# Side-chain replacements in an antibody Fv against an anti-sigma factor antagonist

The target was a bacterial anti-sigma factor antagonist, and the site spanned helices and neighbouring loops.

Target sequence: MKITIENGKETVINLSGQLDTLTSIDLEKEITPILQGEAQTVVLNGAELTYISSAGLRLLLTLQKGMKSKGGSFRLKNIQNEIMEILNITGFSHILTIE

Starting Fv: VH: EVQLVQSGAEVKKPGSSVKVSCKASGGTFSDSAFSWVRQAPGQGLEWMGVIRLGNGYINYAQKFQGRVTITADESTSTAYMELSSLRSEDTAVYYCARGLVSQIYIESWGQGTLVTVSS VL: NFMLTQPHSVSESPGKTVTISCTRSSGKISNRNVQWYQQRPGSAPTTVIYEDNNRLSGVPDRFSGSIDSSSNSASLTISGLKTEDEADYYCQSNDFSSREYVFGGGTKLTVL

Computed backbone of the complex, before any changes:
């Protein structure tokens, strides 16, 4: 899996490939400084994200809660249908902001 | 590891209701998704529904919609399933089953509760 | 909902290998969406395989799961069969449209 961070008016996290138990370790390392830093708007771009595991879903919750706790916002964009199905069946689509 | 202990066997009359409890120990209760799965004598497993704690999500199998209610009490770490308007074909062992709220699979199973519905 | 079809029974000798099939009736068998459960006589089910091919902690590595996309099926393979493996085995997959957990009909494994 490839992770690319774009800093600017919004912090954009671009994910490409599969977010599984192993690659979630890498994503956690990338999101920790974003949550501890000054970013106020974070957008996760899932245009090339093809799979998300339970560990990956927990990181989405970590992003959501962390950004809310510092008065910022977190949203997802370009989520593929297969990923949306996972978000729906787990109820995460109920609590996440998805464009 | 998470352990799930269910309430004891029950004998019910047709038209009544049953409420089965499932006490969880180990892990974090609020991270849980509790499913209820039943098994009629000599038959396979049949999923009834799930409550996903923490995100407030509940979903019931269409077959049981309107008759089943799944709840949880965080203060007692206990999940519940209530089935109303009981019929003889509801005679089964009822299992509680747990995974994490983010999982679409089951990790832990309770011991089962036999519910017998007889006229 | 789709159906998951399993053979009613399979048997094999101790030390041998058995494969239990699970065929999905409609829609493609989904990526990382097949679970396997073991139920010994008189006992509750236990989880063996999750997300196609991952063993739950404590499950022996002689248990493995696989997917065959061309036949739209999953398989549970048990090598080095032991008498303690005698049980009913259920596959399960999620129907993402109904958001329901769908179980196969179960397979009784006899170790002769």
């Amino acid at each position: 899996m490839k992770i690319t961070i774009e800093n600017g008016k919004e912090t954009v996290i671009n994910l490409s490939g599969q977010l599984d138990t192993l690659t979630s370790i890498d994503l956690e390392k990338e999101i920790t400084p974003i949550l501890q830093g000054e970013a106020q708007t974070v957008v996760l771009n899932g245009a090339e994200l093809t799979y998300i595991s339970s560990a990956g879903l927990r990181l989405l919750l970590t992003l959501q809660k962390g950004m809310k706790s510092k008065g910022g916002s977190f949203r997802l964009k370009n989520i593929q249908n297969e990923i949306m199905e996972i978000l729906n069946i787990t109820g995460f689509s109920h609590i996440l902001t998805i464009e | 590891e998470v352990q799930l202990v269910q309430s004891g066997a029950e004998v019910k009359k047709p038209g009544s209701s049953v409420k089965v409890s499932c006490k969880a120990s180990g892990g974090t209760f609020s991270d849980s998704a509790f499913s209820w799965v039943r098994q009629a004598p000599g038959q396979g497993l049949e999923w009834m529904g799930v409550i996903r704690l923490g995100n407030g999500y509940i979903n019931y199998a269409q077959k049981f919609q309107g008759r089943v209610t799944i709840t949880a009490d965080e203060s007692t770490s206990t999940a519940y399933m209530e089935l109303s308007s009981l019929r003889s074909e509801d005679t089964a062992v009822y299992y509680c089953a747990r995974g994490l709220v983010s999982q679409i699979y089951i990790e832990s199973w309770g011991q089962g509760t036999l519910v017998t519905v007889s006229s | 909902n789709f159906m998951l079809t399993q053979p009613h029974s399979v048997s094999e000798s101790p030390g041998k290998t058995v494969t239990i099939s699970c065929t999905r009736s409609s829609g493609k068998i989904s990526n990382r969406n097949v679970q396997w459960y073991q139920q010994r006589p008189g006992s509750a089910p236990t989880t063996v395989i999750y997300e196609d091919n991952n063993r739950l902690s404590g499950v022996p590595d002689r248990f493995s799961g696989s997917i065959d996309s061309s036949s739209n099926s999953a398989s549970l393979t048990i090598s080095g069969l032991k008498t303690e493996d005698e049980a009913d085995y259920y596959c399960q997959s999620n129907d993402f449209s109904s958001r329901e957990y769908v179980f196969g009909g179960g397979t009784k494994l006899t170790v002769l």

All structures, and all effects on binding, were computed rather than measured. Binder residues carry H: (heavy) or L: (light) and are numbered sequentially along each chain; target residues have no prefix.

Initially, CDR-H2 met the stretch around T90 and G91, and CDR-H3 reached S54, L57 and F92. CDR-L3 covered E85, I86, N88 and I89, while CDR-L1 and CDR-L2 contacted Y51.

## 1. H:Q103H

H:Q103 in CDR-H3 only grazed S54. Its replacement by histidine was predicted to be deleterious and was dropped. The ring rested more fully against S54, so the contacts did not explain the loss.

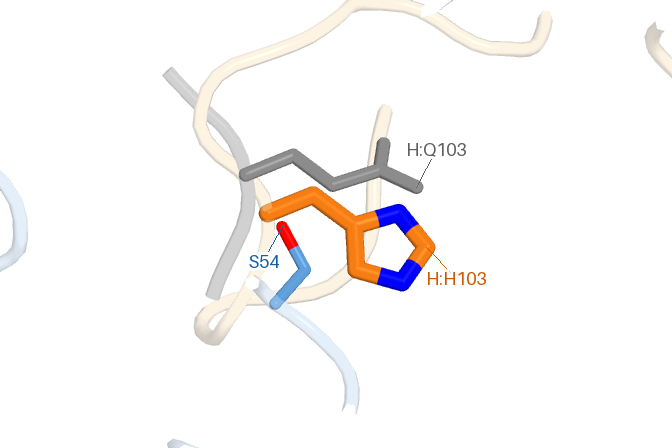
H:Q103H beside S54, with the old side chain gray, the new one orange and the target blue. Only one of the repeated predictions is pictured each time, with dashes for its possible hydrogen bonds; a bond that most other predictions lack is treated as absent in the text.

## 2. H:V101M, H:Q103Y, L:D95F and L:F96I

H:V101 had marginal contact with T90 and F92, H:Q103 with S54, and L:D95 with I89, whereas L:F96 lay against E85, I86 and I89. The combination ranked far worse and was discarded. It could not be placed reliably on the target, and no single replacement could be blamed.

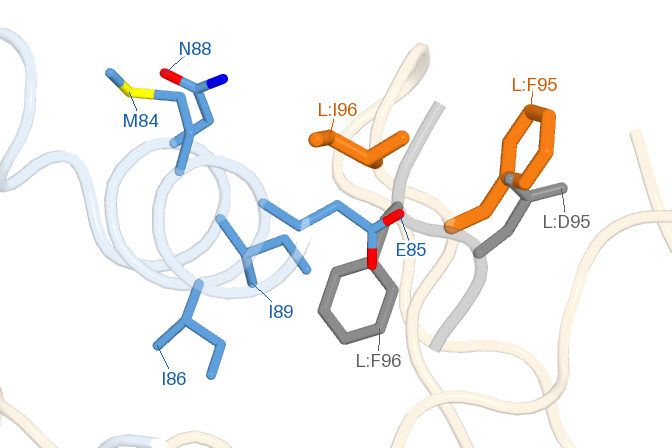
L:F96I and L:D95F near E85, I86 and I89.

## 3. H:S102Y

H:S102 in CDR-H3 hydrogen-bonded to S54 and touched L57 and F92. Tyrosine was predicted to bind better and entered the current lead. It gave up that hydrogen bond but kept those neighbours and reached R58. Elsewhere, L:E51 gained hydrogen bonds to S54, and H:N55 lost I95. The benefit may have come from the surrounding adjustments as much as from the ring.

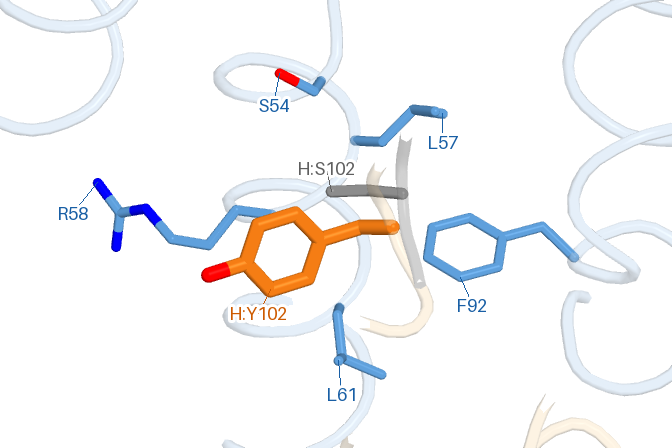
H:S102Y among S54, L57, R58 and F92.

## 4. H:Y102M

Methionine replaced the tyrosine lying against S54, L57, R58 and F92. This step was expected to reduce affinity, so tyrosine stayed. Methionine touched the same residues, but L:R32 lost its salt bridge to D20 and H:N55 lost G91. These indirect losses may have outweighed a hydrogen bond gained between L:R99 and the N88 backbone.

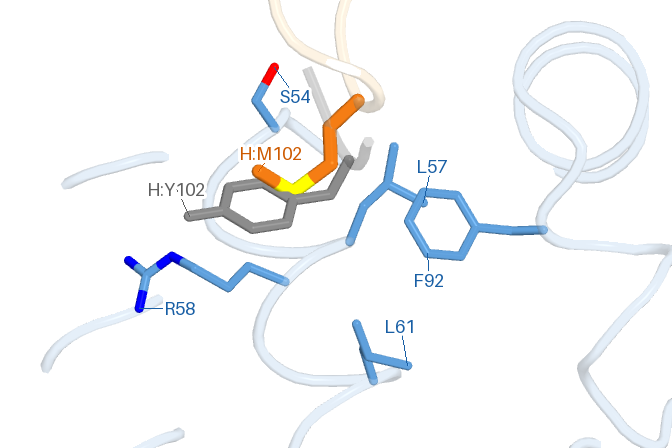
H:Y102M among S54, L57, R58 and F92.

## 5. H:G54R

H:G54 in CDR-H2 had no persistent target contact. Arginine was predicted to be neutral and was not kept. It reached L61 and K65, but repulsion from the positively charged K65 plausibly cancelled the added packing.

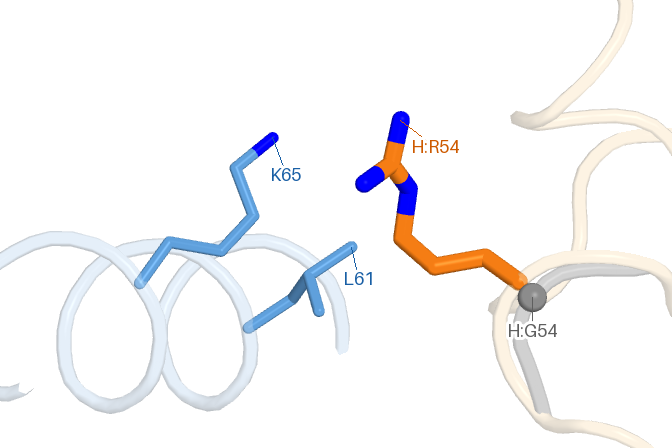
H:G54R near L61 and K65.

## 6. L:I29R

L:I29 in CDR-L1 also lacked a stable partner on the target. Arginine was expected to enhance affinity and was carried forward. It contacted E82 and formed a salt bridge with E85, suggesting that a long, positive side chain suited this acidic patch. Other contacts shifted too: H:Y102 gained a backbone hydrogen bond to S54, while the salt bridge from L:R32 to D20 disappeared.

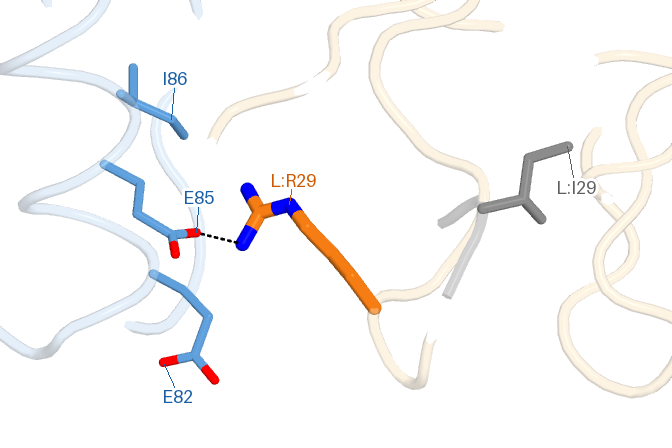
L:I29R near E82, E85 and I86, with the old binder laid onto the new pose.

## 7. H:Y57F

H:Y57 in CDR-H2 rested on G91. With phenylalanine the design ranked about the same, and the current lead stood. The ring touched T90, G91 and H94, and the hydroxyl appeared dispensable.

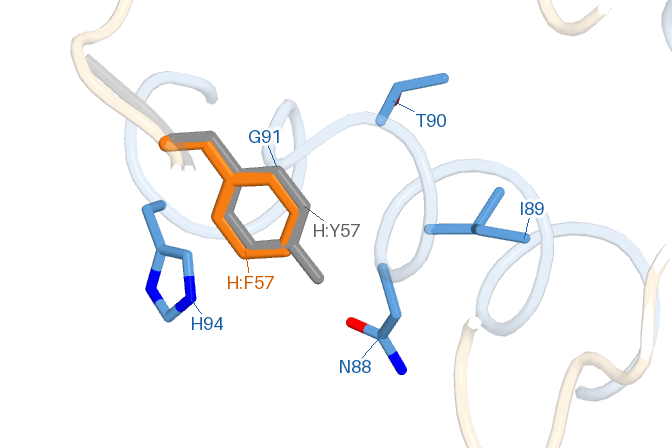
H:Y57F beside T90, G91 and H94.

## 8. H:I104T, H:Y105G, L:N33I and L:N94S

H:I104 made a backbone hydrogen bond to S54, which H:Y105 brushed; L:N33 hydrogen-bonded to Y51, and L:N94 contacted I89. Together the replacements were predicted to be neutral, and none was adopted. H:T104 and L:S94 only skimmed the target, H:G105 made no lasting contact, and H:Y102 lost its backbone bond to S54. Hydrophobic contact of L:I33 with Y51 and I86 may have compensated.

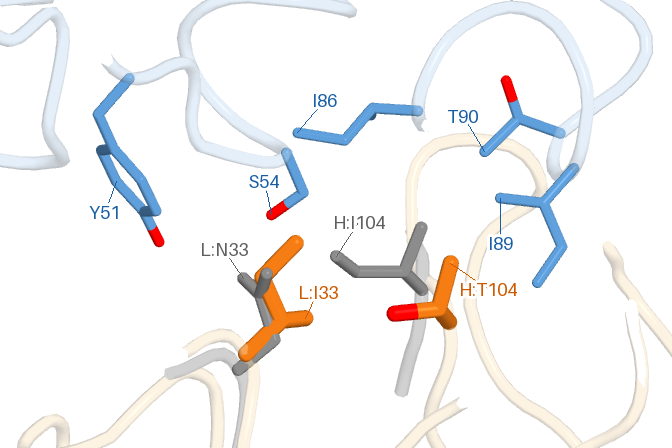
H:I104T and L:N33I with Y51, S54, I86, I89 and T90.

## 9. H:N55I, H:Y57F, H:Y105F and L:F96Y

H:N55 hydrogen-bonded to the T90 backbone and touched I95, H:Y57 met G91, H:Y105 grazed S54, and L:F96 covered E85, I86 and I89. The set was predicted to be beneficial, and all four joined the current lead.

H:I55 traded the hydrogen bond for contact with G91, F92 and I95, while H:F57 spanned I89, T90 and G91. H:F105 settled against S54, and L:Y96 kept its predecessor's partners. Fuller nonpolar coverage of a largely hydrophobic surface was a likely reason, although the step isolated no individual replacement.

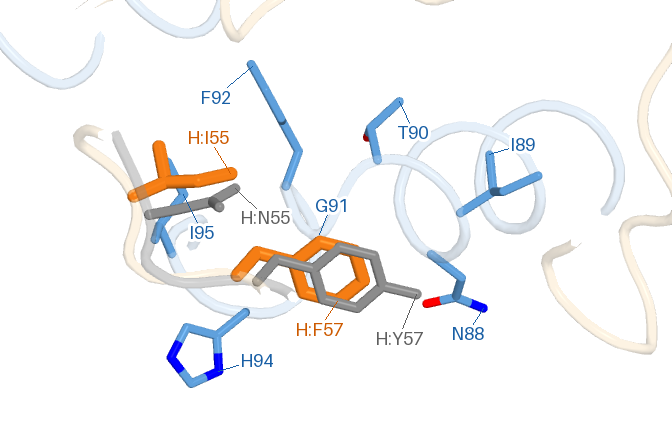
H:N55I and H:Y57F beside I89, T90, G91, F92 and I95.

## 10. H:R52F

H:R52 in CDR-H2 lay against T90 and hydrogen-bonded to its backbone. The phenylalanine variant was predicted to bind worse and was set aside. Its ring touched I89 and T90 but could not donate a hydrogen bond. H:F57 also lost I89, and H:I104 and H:F105 lost contacts with S54, suggesting that arginine helped seat both heavy-chain loops.

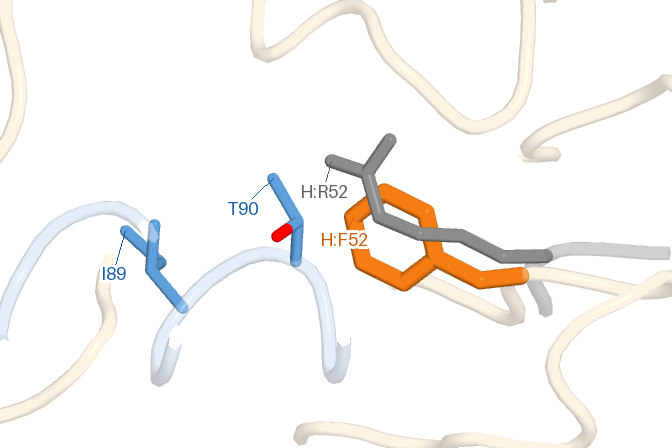
H:R52F beside I89 and T90.

## 11. L:R99F

L:R99 in CDR-L3 leaned on N88. Phenylalanine left predicted affinity essentially unchanged, and arginine remained. The ring contacted both N88 and I89, so this position apparently did not require a charge.

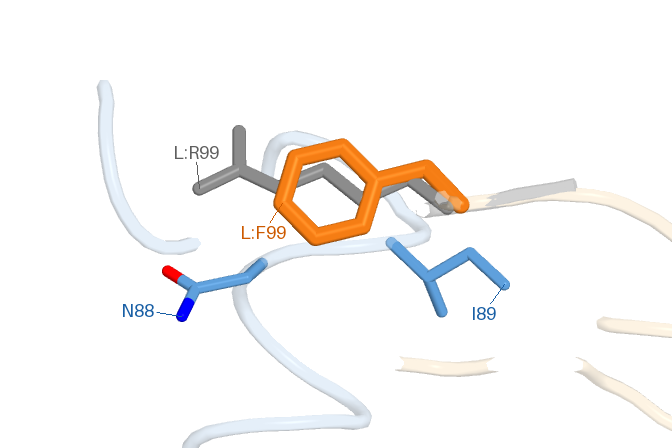
L:R99F beside N88 and I89.

## 12. H:F57Y

This step restored the hydroxyl to H:F57, which spanned I89, T90 and G91. The variant ranked about level with the current lead, which kept phenylalanine. Tyrosine exchanged I89 for H94; as in step 7, either ring seemed adequate.

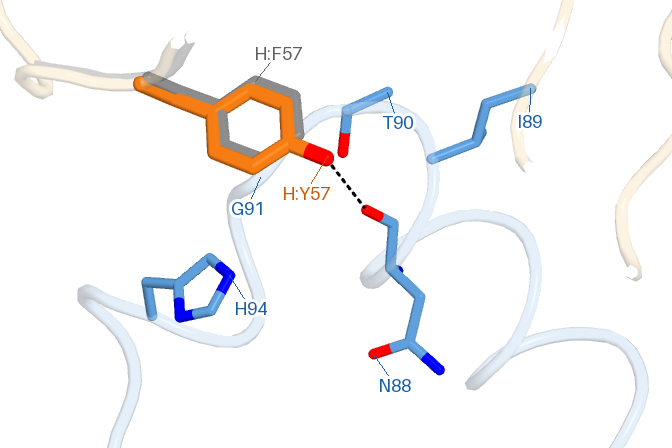
H:F57Y near I89, T90, G91 and H94.

## 13. L:R29I

L:R29, which by now contacted E82 without the E85 salt bridge, was returned to isoleucine. The reversion ranked worse, and arginine was retained. Isoleucine made no steady contact, and H:F105 and L:E51 lost packing against S54, although L:R32 regained its salt bridge to D20. This supported the inference that reaching the acidic patch mattered.

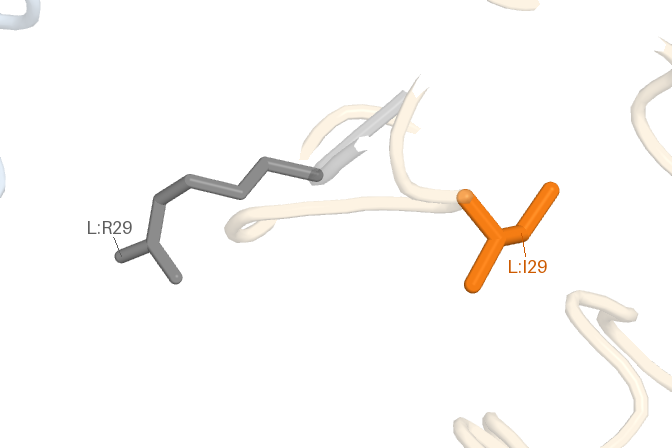
L:R29I, with the old binder laid onto the new pose and no target residue close enough to be drawn.

## 14. H:Y102S

H:Y102 contacted S54, L57, R58 and F92 and made a backbone hydrogen bond to S54. Reverting to serine was predicted to be neutral, and tyrosine stayed. Serine touched only L57 and R58, so the contacts did not explain this tolerance. Replacements adopted since step 3 may have made the ring less important.

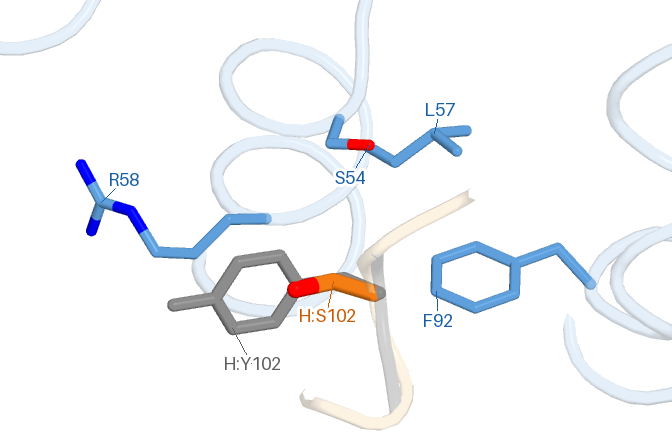
H:Y102S among S54, L57, R58 and F92.

## 15. H:F57Y, H:V101W, L:E51Y and L:Y101I

H:F57 covered I89, T90 and G91, and H:V101 lightly touched L61 and F92. L:E51 contacted S53 and hydrogen-bonded to the side chain and backbone of S54, while L:Y101 met I89. The variant was predicted to bind far worse and was rejected. No dependable model of its complex emerged. H:F57Y alone had been neutral, so crowding by tryptophan, loss of the glutamate's hydrogen bonds or poorer coverage of I89 were likelier, though untested, causes.

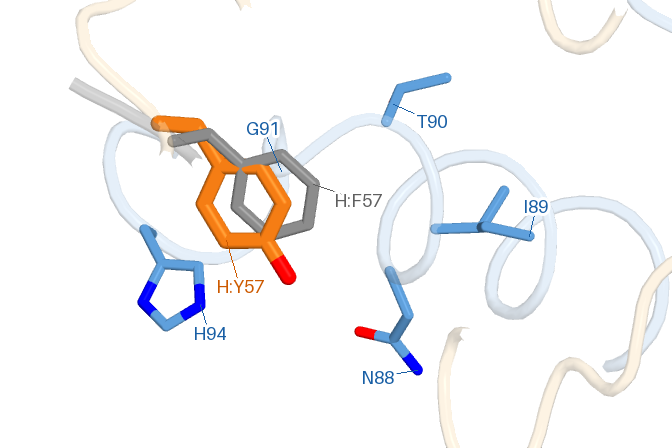
H:F57Y near I89, T90, G91 and H94.

## Final design and target preferences

The design from step 9 was the best overall and ranked far better than the start, with a confidently modelled interface. It carried H:N55I, H:Y57F, H:S102Y, H:Y105F, L:I29R and L:F96Y.

Final Fv: VH: EVQLVQSGAEVKKPGSSVKVSCKASGGTFSDSAFSWVRQAPGQGLEWMGVIRLGIGFINYAQKFQGRVTITADESTSTAYMELSSLRSEDTAVYYCARGLVYQIFIESWGQGTLVTVSS VL: NFMLTQPHSVSESPGKTVTISCTRSSGKRSNRNVQWYQQRPGSAPTTVIYEDNNRLSGVPDRFSGSIDSSSNSASLTISGLKTEDEADYYCQSNDYSSREYVFGGGTKLTVL

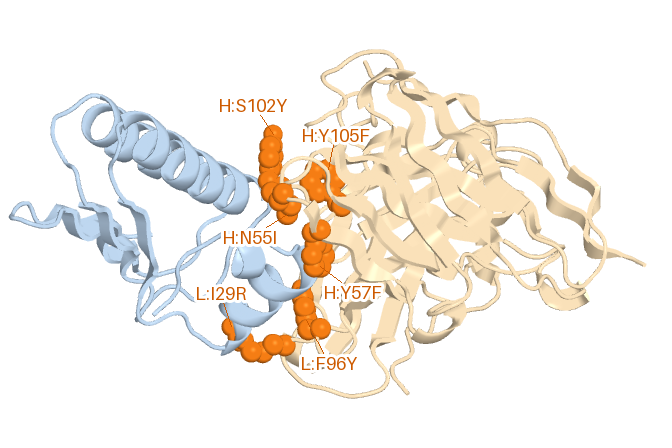
The final complex, with the target pale blue, the binder pale orange and side chains that differ from the start as orange spheres.

The predictions favoured nonpolar coverage of the surface from I86 to I95, supplied by H:I55, either phenylalanine or tyrosine at H:57, and aromatic rings at L:96 and L:101. Around this they favoured polar anchors: arginine at H:52 for the T90 backbone and arginine at L:29 facing E82 and E85. The best model also held S54 through L:E51 and the CDR-H3 backbone. Tyrosine at H:102 helped early but was later interchangeable with serine, and L:99 tolerated phenylalanine.

The predictions disfavoured phenylalanine at H:52, isoleucine at L:29, methionine at H:102 and histidine at H:103, and a positive charge beside K65 brought no gain. Both combinations that enlarged H:V101 while replacing a CDR-L3 aromatic with isoleucine ranked far worse, although their individual replacements were not all tested separately.